# Nanobody design against Acinetobacter homoserine dehydrogenase

Target sequence: MAHQHNKKLFFSGATAAALPTVDLFEYNLAGCQILEIEGVFTGTTNFILNDMLQHECAFTESLEKAQAKGIAEPNSSFDVDGWDTAAKITILANTVLGADLKIQDIPRQGISHVTTEHIRDWKKENIIPRLVGFIHIKNQQIQTGVELRLVPANHPFAHLQSSNKCIRVLTKEMGEFVVSGGASAPLATAAAALKDFELMLKTGC

Starting nanobody, numbered sequentially: QVQLVESGGALVQPGGSLRLSCAASGFTFINPYLRWYRQAPGKEREWVAGMLDVGSYTSYEDSVKGRFTISRDDARNTVYLQMNSLKPEDTAVYYCNVLSLTDYWGQGTQVTVSS

Here is the predicted structure of the unmutated complex.
């Protein structure tokens, strides 16, 4: 058991001290019951959806812009089809909640079906599309998915720039916590978001 | 296979009220965007009201604000449109709609406002 605590070194060559955000993995010790974890993890989809909203252009046009700017790879199906988000939701569910999920178990919707007609309607309705990965816990059952989510303009996911990531956590005891950060390497951004989230939980639980 | 069935359409006098219902089955998404549309004869289908599950956000087309209210009953998997102070220009076929992997539409219910 003691040597198995070295699983904290799995993120880097640094020691477990680089993971004092492990309190995020030990929520039960903080006394907060997690009800929902939701996030916007993929900057490529933020760029494409923002560009479509701003210019009312087709998905393929915005994807080509993302590729030309180096934001999206020439083969960007992993991002736009929601596999990247599904992978991150799988990791979070398994590491935070002790689930035993595989990426193939995550129901998944991408963004490639969004049309200019959808965009025009959503602008009129004052709602914003985002590719959201979610983990919801109800009656001790974990539900996960990746979906195109529509949010009102005042929602934390509404006004993300292409490089932003955002994680929303709903707890029973302390309500909603939102952590967002700017772009960097994905691992650095994820570590920063988890560290900021852990700080918020220490002050609220 | 999502199915949507609207009901509650009727002939009413100006100033009257109706409540439309949309029963949904086969619904598998946790946070759907639920909408009511209407289509008057010879006109394009227009959005009337929408409801996001997130934060219980509701929104309405300007001409129906204050008169129409969208709501849902999760236990019955049903969406409602309460329509008050009905006007002749509210005469239309009313449709409910659910955004998901594929847009789903009901067959519509006729509302006629006439003296």
């Amino acid at each position: 058991m003691a040597h198995q605590h070295n699983k904290k070194l799995f993120f880097s060559g640094a020691t477990a001290a680089a993971l004092p955000t492990v309190d995020l993995f030990e929520y039960n010790l903080a006394g907060c019951q997690i009800l929902e974890i939701e996030g916007v993890f993929t900057g490529t989809t933020n760029f494409i959806l923002n560009d479509m909203l701003q210019h009312e252009c087709a998905f393929t046009e915005s994807l080509e812009k993302a590729q030309a700017k180096g934001i999206a790879e020439p083969n960007s199906s992993f991002d736009v089809d929601g596999w990247d988000t599904a992978a991150k939701i799988t990791i979070l569910a398994n590491t935070v909640l002790g689930a035993d999920l595989k990426i193939q178990d995550i129901p998944r919707q991408g963004i490639s079906h969004v049309t200019t007609e959808h965009i025009r309607d959503w602008k009129k309705e004052n709602i914003i599309p985002r590719l959201v990965g979610f983990i919801h816990i109800k009656n001790q059952q974990i539900q996960t998915g990746v979906e195109l989510r529509l949010v009102p303009a005042n929602h934390p996911f509404a006004h993300l720039q292409s490089s932003n990531k955002c994680i929303r956590v709903l707890t029973k005891e302390m309500g909603e916590f939102v952590v967002s950060g700017g772009a960097s390497a994905p691992l650095a951004t994820a570590a920063a978001a988890l560290k900021d989230f852990e700080l918020m939980l220490k002050t609220g639980c | 296979q999502v199915q949507l069935v609207e009901s509650g359409g009727a002939l009413v006098q100006p100033g009257g009220s109706l409540r439309l219902s949309c029963a949904a089955s086969g619904f598998t998404f946790i946070n759907p965007y639920l909408r009511w549309y209407r289509q008057a004869p010879g006109k394009e289908r227009e959005w009337v009201a929408g409801m996001l599950d997130v934060g219980s956000y509701t929104s309405y087309e300007d001409s129906v604000k204050g008169r129409f209210t969208i709501s849902r009953d999760d236990a019955r998997n049903t969406v409602y449109l309460q329509m008050n102070s009905l006007k002749p220009e509210d005469t239309a076929v009313y449709y409910c709609n659910v955004l998901s992997l594929t847009d789903y539409w009901g067959q519509g219910t006729q509302v006629t406002v006439s003296s």

All structures and outcomes here are computed predictions, and none comes from an assay.

## The CDR loops

Trial 1 makes Leu101Gly in CDR3 of the starting nanobody, which has no reliably placed complex from which to read contacts. The mutant far outperforms the start in silico and becomes the reference. The backbone of Gly101 hydrogen-bonds to target Gln109. Losing the side chain probably lets the loop approach closely, or bend in a way leucine resists.

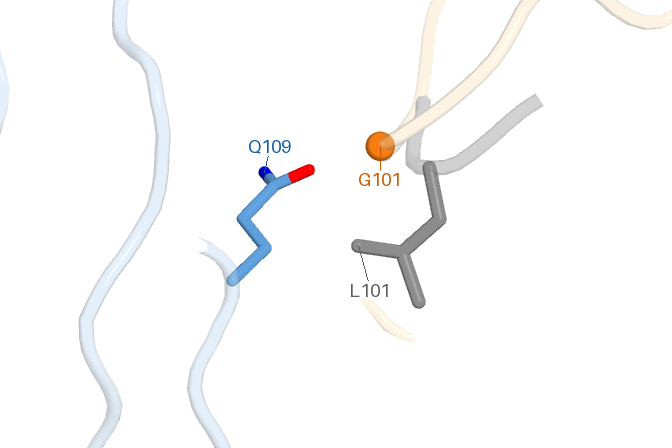
Leu101Gly near target Gln109, with the old side chain in gray, the new residue in orange and target residues in blue. The close-ups each come from a single predicted structure, whose polar contacts are dashed; only those that persist from model to model count as bonds in the text.

Trial 2 combines Ile30Leu and Arg35Gly in CDR1 with Gly101Asn. In the reference, Ile30 rests on target Phe134, His136 and Gln143, Arg35 forms a salt bridge with target Glu125, and Gly101 bonds to target Gln109. The variant underperforms badly in silico and has no dependable pose. Removing the salt bridge is a plausible cause, though the mutations cannot be separated.

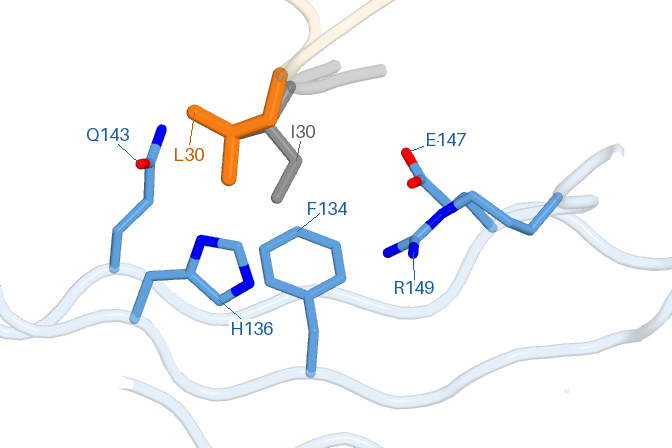
Ile30Leu, overlaid on the reference pose, with target Phe134, His136, Gln143, Glu147 and Arg149.

Trial 3 makes Ser59Gly in CDR2, where the serine only grazes target Glu125. The mutation is predicted to destabilize the complex. Gly59 has no lasting contact, and although binder Leu99 reaches target Leu150, framework residues Tyr37 and Trp47 lose their hydrogen bonds to target Asp121 and Glu125. The serine may help hold this face of the nanobody in position.

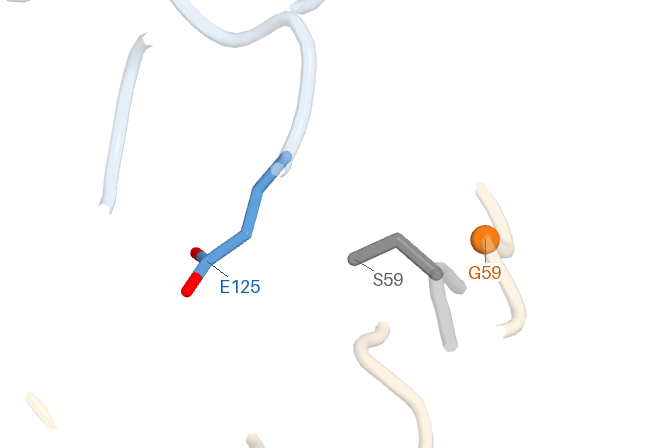
Ser59Gly beside target Glu125.

Trial 4 brings together Phe29Gly, Val54Ser and Gly101Tyr, one in each CDR. Phe29 lies against target Gln109 and Glu147, Val54 against target Pro152, and Gly101 makes its backbone bond. Strong destabilization is predicted, and the nanobody no longer docks convincingly. Stripping away hydrophobic side chains and crowding the glycine site could both contribute.

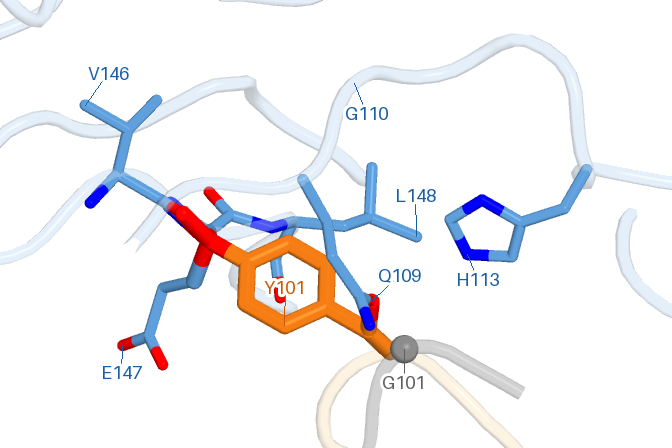
Gly101Tyr among target Gln109, Gly110, His113, Val146, Glu147 and Leu148.

## The target helix and nearby loops

Trial 5 tests Asp103Tyr in CDR3, where the aspartate both touches and hydrogen-bonds to His118 of the target helix. It underperforms the reference in silico. Tyrosine keeps the packing but loses the bond, which suggests that a short polar partner suits this histidine better than a ring. A new salt bridge from binder Arg35 to target Asp121 and contact between binder Leu99 and target Leu150 do not compensate.

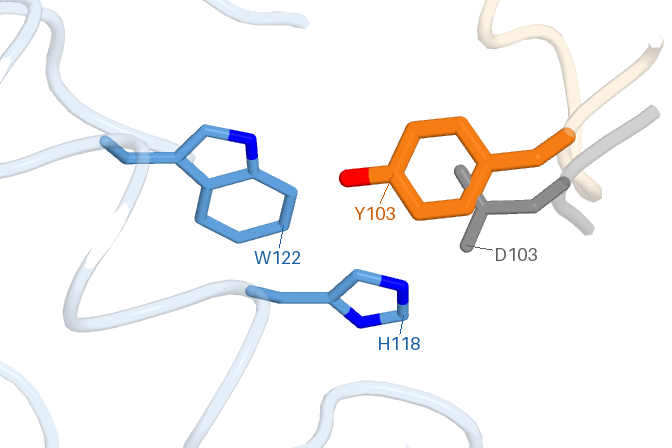
Asp103Tyr with target His118 and Trp122.

Trial 6 makes Arg35Tyr, replacing the salt-bridge partner of target Glu125. This is predicted to destabilize the complex severely, leaving no trustworthy pose. As a lone mutation, it shows that position 35 matters in the model. A long, positive side chain probably suits the acidic helix face formed by Asp121 and Glu125 in a way a neutral ring cannot.

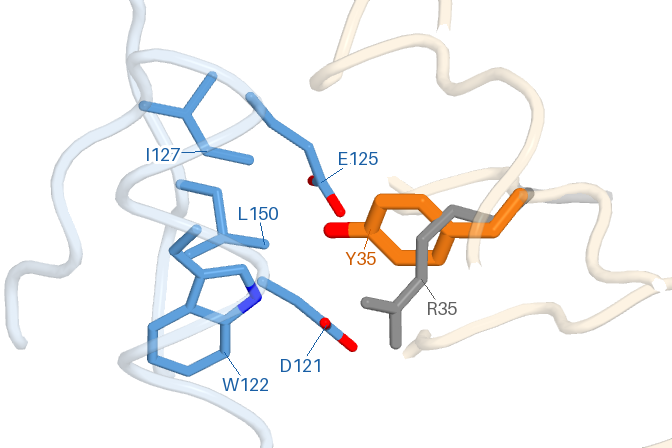
Arg35Tyr, overlaid on the reference pose, with target Asp121, Trp122, Glu125, Ile127 and Leu150.

Trial 7 makes Thr102Gly at a CDR3 residue that just brushes target Gln109. In silico, the reference outperforms it. The light contact remains, but binder Leu99 trades target Trp122 for Leu150. A second consecutive glycine may loosen the loop, so the benefit of glycine at 101 does not extend to its neighbour.

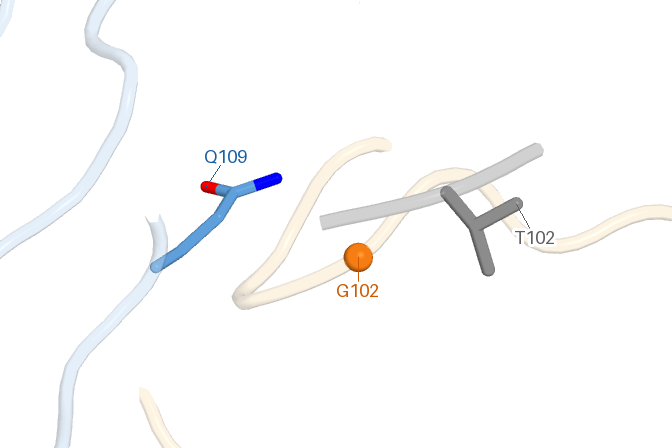
Thr102Gly beside target Gln109.

Trial 8 combines Tyr57Leu and Ser59Asn in CDR2 with Gly101Asn. Tyr57 hydrogen-bonds to the backbone of target Glu125 and lies against target Ile127 and Pro152, while Ser59 skims target Glu125 and Gly101 bonds to target Gln109. The set is predicted to destabilize the complex. Leu57 keeps only Pro152, and Asn59 makes glancing contacts. Asn101 preserves the backbone bond, and binder Ser100 adds one to target His113. The lost tyrosine hydroxyl and ring are the likeliest cost, though they are not tested alone.

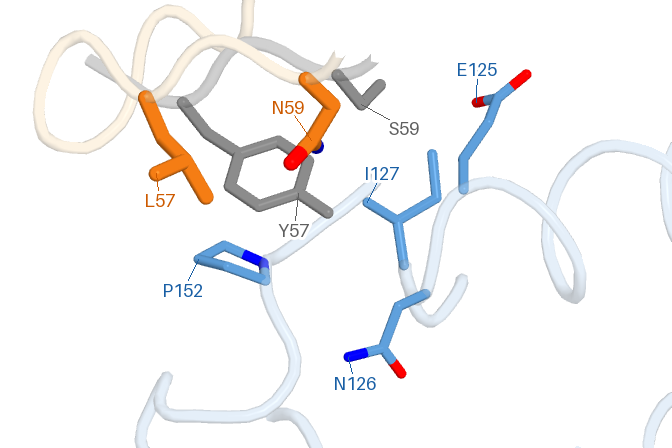
Tyr57Leu and Ser59Asn with target Glu125, Asn126, Ile127 and Pro152.

## CDR3 and its surroundings

Trial 9 makes Leu99Trp in CDR3, where the leucine sits against target Trp122. The mutation is predicted to stabilize the complex greatly, and this design becomes the reference. Trp99 contacts target His118, Trp122, Leu148 and Leu150 and hydrogen-bonds to the Leu148 backbone. The indole seems to fill a largely hydrophobic hollow between helix and strand, while its NH supplies a donor that leucine lacks. Binder Trp47 gives up its bond to target Glu125 and settles against Lys124, and the Gly101 backbone now bonds to target His113.

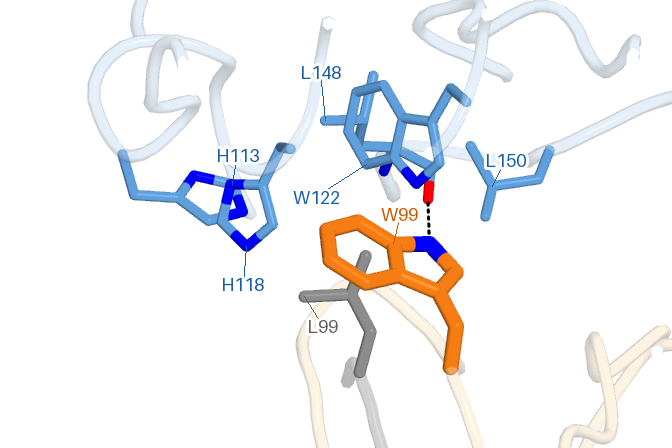
Leu99Trp among target His113, His118, Trp122, Leu148 and Leu150.

Trial 10 combines Val54Ser, Gly101Tyr and Asp103Arg. Val54 touches target Pro152 and His155, while Gly101 and Asp103 hydrogen-bond to target His113 and His118, respectively. The variant underperforms by a wide margin in silico, with no credible docking. It shares two mutations with trial 4, so Trp99 does not rescue that pair, at least alongside a charge reversal at 103. The share of each mutation is unknown.

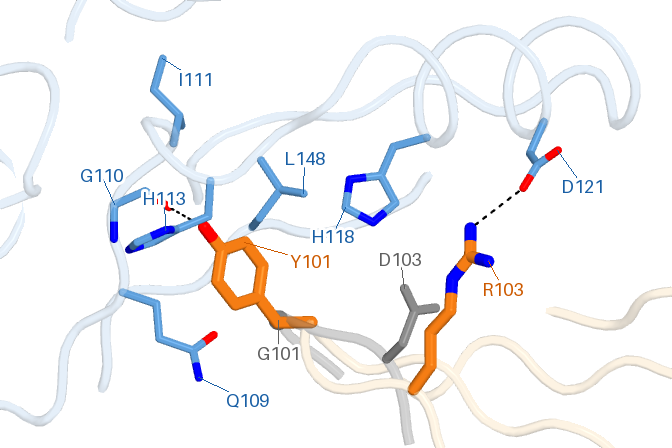
Gly101Tyr and Asp103Arg with target Gln109, Gly110, Ile111, His113, His118, Asp121 and Leu148.

Trial 11 makes Asn31Met and Tyr33Ser in CDR1, plus Thr102Arg. Asn31 hydrogen-bonds to target Glu38 and leans on Arg149. Tyr33 bonds to target Glu125 and packs against it, Ile127 and Leu150, while Thr102 grazes target Gln109 and His113. The prediction is a large destabilization. Met31 finds no stable partner, Ser33 scarcely reaches Leu150, and Arg102 only skims Gln109. Losing the CDR1 bonds and ring packing probably outweighs a new contact between binder Leu52 and target Ile127.

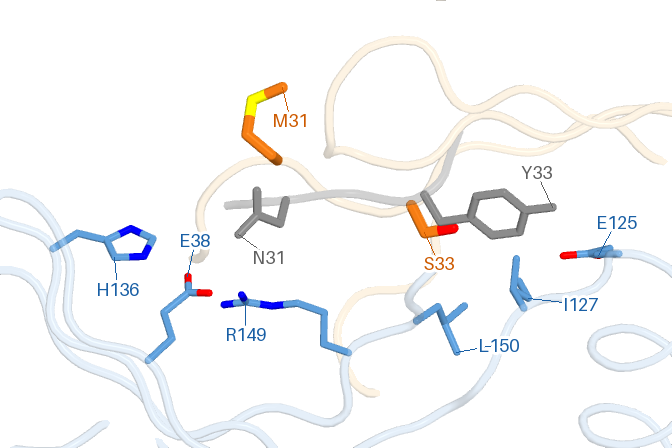
Tyr33Ser and Asn31Met with target Glu38, Glu125, Ile127, His136, Arg149 and Leu150.

Trial 12 tests Ser100Lys at a CDR3 position in slight contact with target Glu147. It performs about level with the reference in silico and is not kept. Lys100 does form a salt bridge with Glu147, but the cost of desolvating the charges and restraining a flexible side chain may cancel the gain.

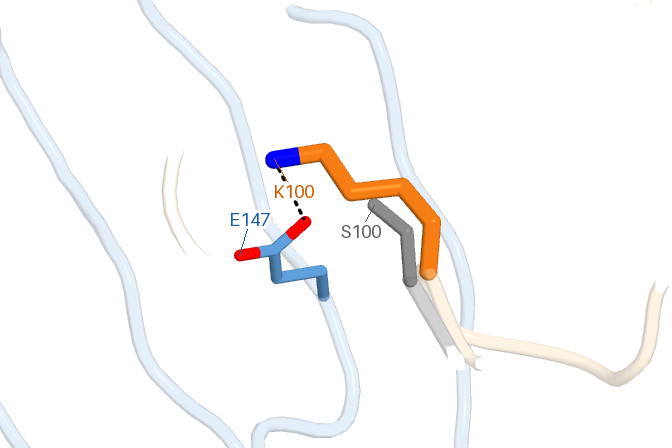
Ser100Lys beside target Glu147.

Trial 13 combines Ile30Ser, Gly101Thr and Asp103Glu. The old residues pack against target Phe134, bond to target His113 and bond to target His118, respectively. Together the mutations are predicted to destabilize the complex. Ser30 leaves Phe134 and merely brushes target Glu147, while Thr101 presses on Glu147 and loses the backbone bond. Glu103 keeps the His118 bond, and binder Leu52 gains target Ile127, so the cost more likely lies at 30 or 101.

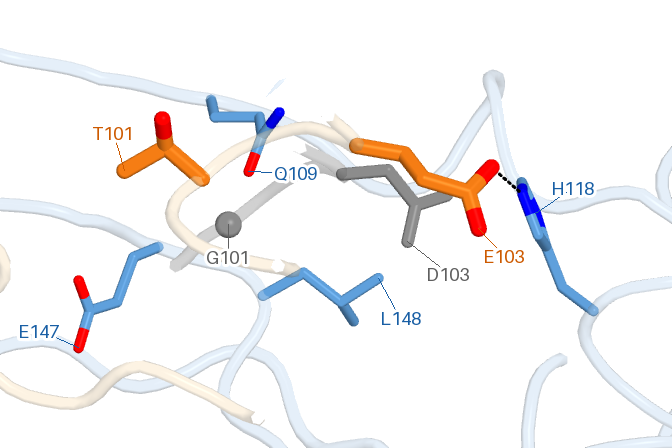
Gly101Thr and Asp103Glu with target Gln109, His118, Glu147 and Leu148.

Trial 14 makes Tyr33Val, Trp99Val and Thr102Tyr. Tyr33 spans target Glu125, Ile127 and Leu150, Trp99 occupies the hollow beside target Trp122, and Thr102 lightly touches target Gln109 and His113. In silico the variant drastically underperforms, and its placement becomes uncertain. Valine has neither the reach nor the side-chain hydrogen bonding of either aromatic, which probably leaves the centre of the interface underfilled.

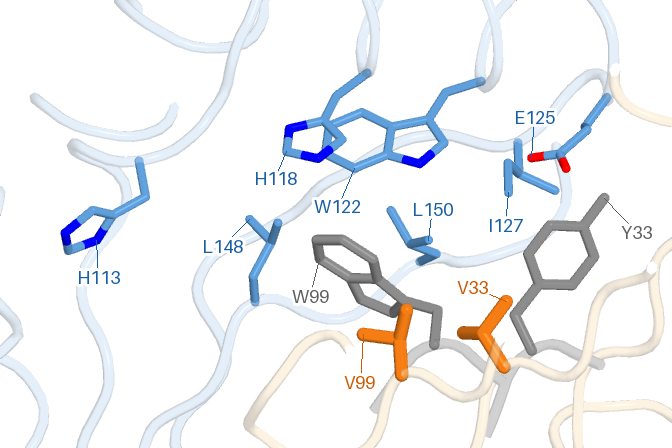
Trp99Val and Tyr33Val with target His113, His118, Trp122, Glu125, Ile127, Leu148 and Leu150.

Trial 15 combines Ile30Val, Trp99Gln and Asp103Asn, at residues that engage target Phe134, the Trp122 hollow and His118, respectively. Marked destabilization is predicted. Val30 holds on to Phe134, but Gln99 and Asn103 make only faint contacts. Binder Tyr37, Trp47 and Gly101 also lose their respective links to target Asp121, Lys124 and His113, although binder Leu52 gains target Ile127. The missing indole is the leading suspect, since glutamine offers a donor without the broad hydrophobic surface.

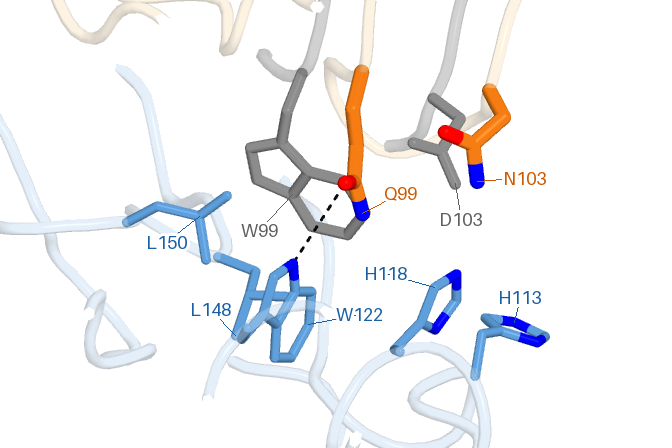
Trp99Gln and Asp103Asn with target His113, His118, Trp122, Leu148 and Leu150.

## CDR1 between the target helix and strands

Trial 16 makes Tyr33His, changing the ring that bonds to target Glu125 and lies across it, Ile127 and Leu150. Predicted stability is essentially unchanged, and the reference keeps tyrosine. His33 retains the bond and the Ile127 and Leu150 packing. Binder Tyr37 and Leu52 gain packing against target Asp121 and Ile127, and binder Trp47 regains its bond to Glu125. A smaller ring with a hydrogen-bond donor appears sufficient.

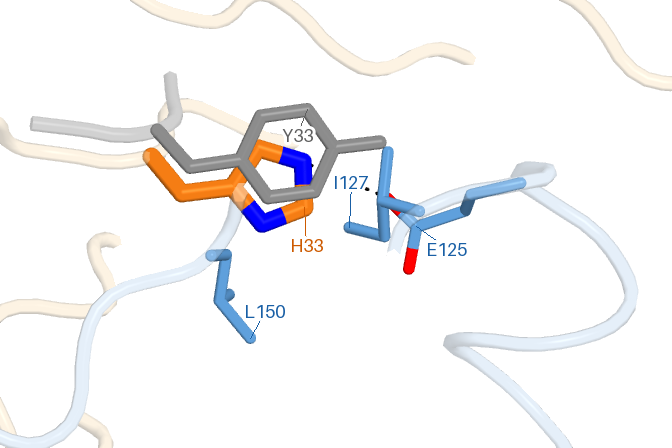
Tyr33His with target Glu125, Ile127 and Leu150.

Trial 17 combines Ile30Arg, Tyr33Arg and Gly101Asn. Ile30 rests on target Phe134, Tyr33 covers target Glu125, Ile127 and Leu150, and Gly101 bonds to target His113. The variant substantially underperforms in silico. Yet Arg30 adds a bond to target His136 and a salt bridge to Glu147, Arg33 forms a salt bridge with Glu125, and Asn101 adds a bond to the target Leu148 backbone. Arg30 does sit close to the like charge of target Arg149, and binder Tyr57 loses target Ile127. Repulsion and charge burial may be responsible, but the contacts do not fully explain so large a drop.

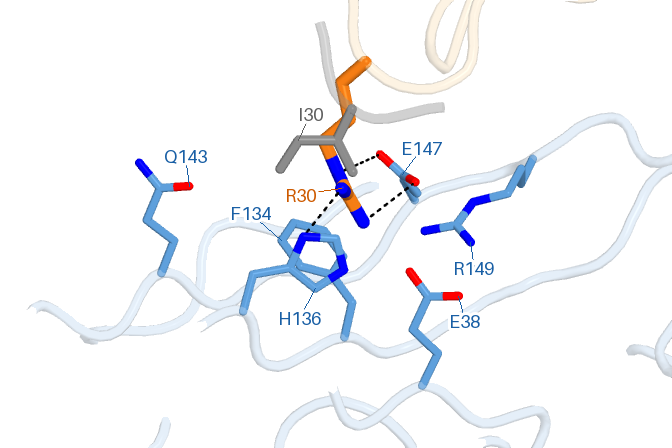
Ile30Arg with target Glu38, Phe134, His136, Gln143, Glu147 and Arg149.

## CDR2 and the target's Pro152 loop

Trial 18 makes Val54Glu, Gly55Tyr and Ser56Gly in CDR2. Val54 lies against target Pro152 and His155, while the other two have no consistent contact. The variant outperforms the reference in silico and replaces it. Tyr55 takes over Pro152 and His155, and neither Glu54 nor Gly56 engages the target steadily. An aromatic face plausibly covers the proline and histidine rings better than valine does, and Gly56 may ease the turn, but the gain belongs to the three mutations together.

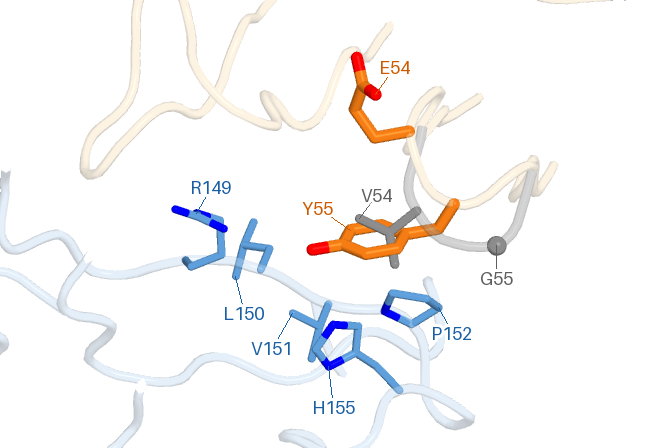
Gly55Tyr and Val54Glu with target Arg149, Leu150, Val151, Pro152 and His155.

## What the predictions favor

The best design overall carries Val54Glu, Gly55Tyr, Ser56Gly, Leu99Trp and Leu101Gly. It far outperforms the start in silico and has a confidently predicted interface.

Final nanobody: QVQLVESGGALVQPGGSLRLSCAASGFTFINPYLRWYRQAPGKEREWVAGMLDEYGYTSYEDSVKGRFTISRDDARNTVYLQMNSLKPEDTAVYYCNVWSGTDYWGQGTQVTVSS

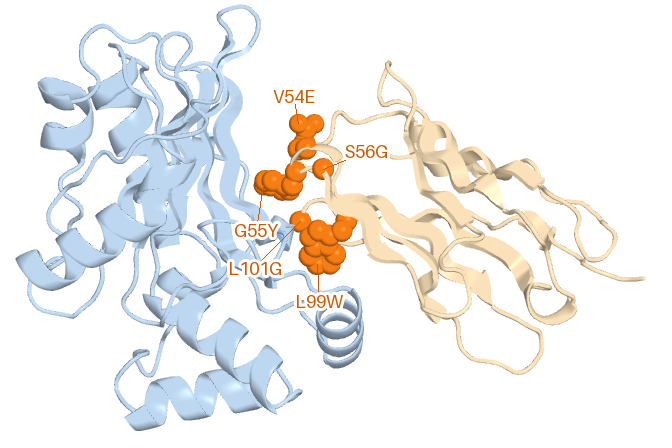
The whole final complex, with the target in pale blue, the nanobody in pale orange and the side chains that differ from the start as orange spheres.

In CDR3, the predictions favor tryptophan at 99, filling the hollow lined by target His118, Trp122, Leu148 and Leu150 and bonding to the Leu148 backbone. They favor glycine at 101, with its backbone against target His113, and a carboxylate at 103 to meet target His118.

The acidic face of the target helix calls for a positive charge and hydrogen-bond donors. Binder Arg35 pairs with target Glu125, a tyrosine or histidine at 33 bonds to it while covering Ile127 and Leu150, and binder Tyr57 bonds to its backbone. From the framework, Tyr37 bonds to target Asp121 and Trp47 lies along target Lys124 and Glu125.

The edges of the modelled interface rely mainly on packing. Binder Ile30 sits on target Phe134, His136 and Gln143, and binder Asn31 on target Arg149. Binder Leu52, Tyr55 and Tyr57 surround target Pro152, with Tyr55 also reaching His155.

Single mutations argue against tyrosine at 35 or 103, leucine at 101, and glycine at 59 or 102, even though the last two positions have little direct contact. Combined mutations suggest, less firmly, avoiding small or non-aromatic residues at 33 and 99, other side chains at 101, and a positive charge at 30 near target Arg149. Adding salt bridges brings no predicted gain in these trials, whereas the improvements accompany a closely placed CDR3 backbone and aromatic rings that fit the target's surface.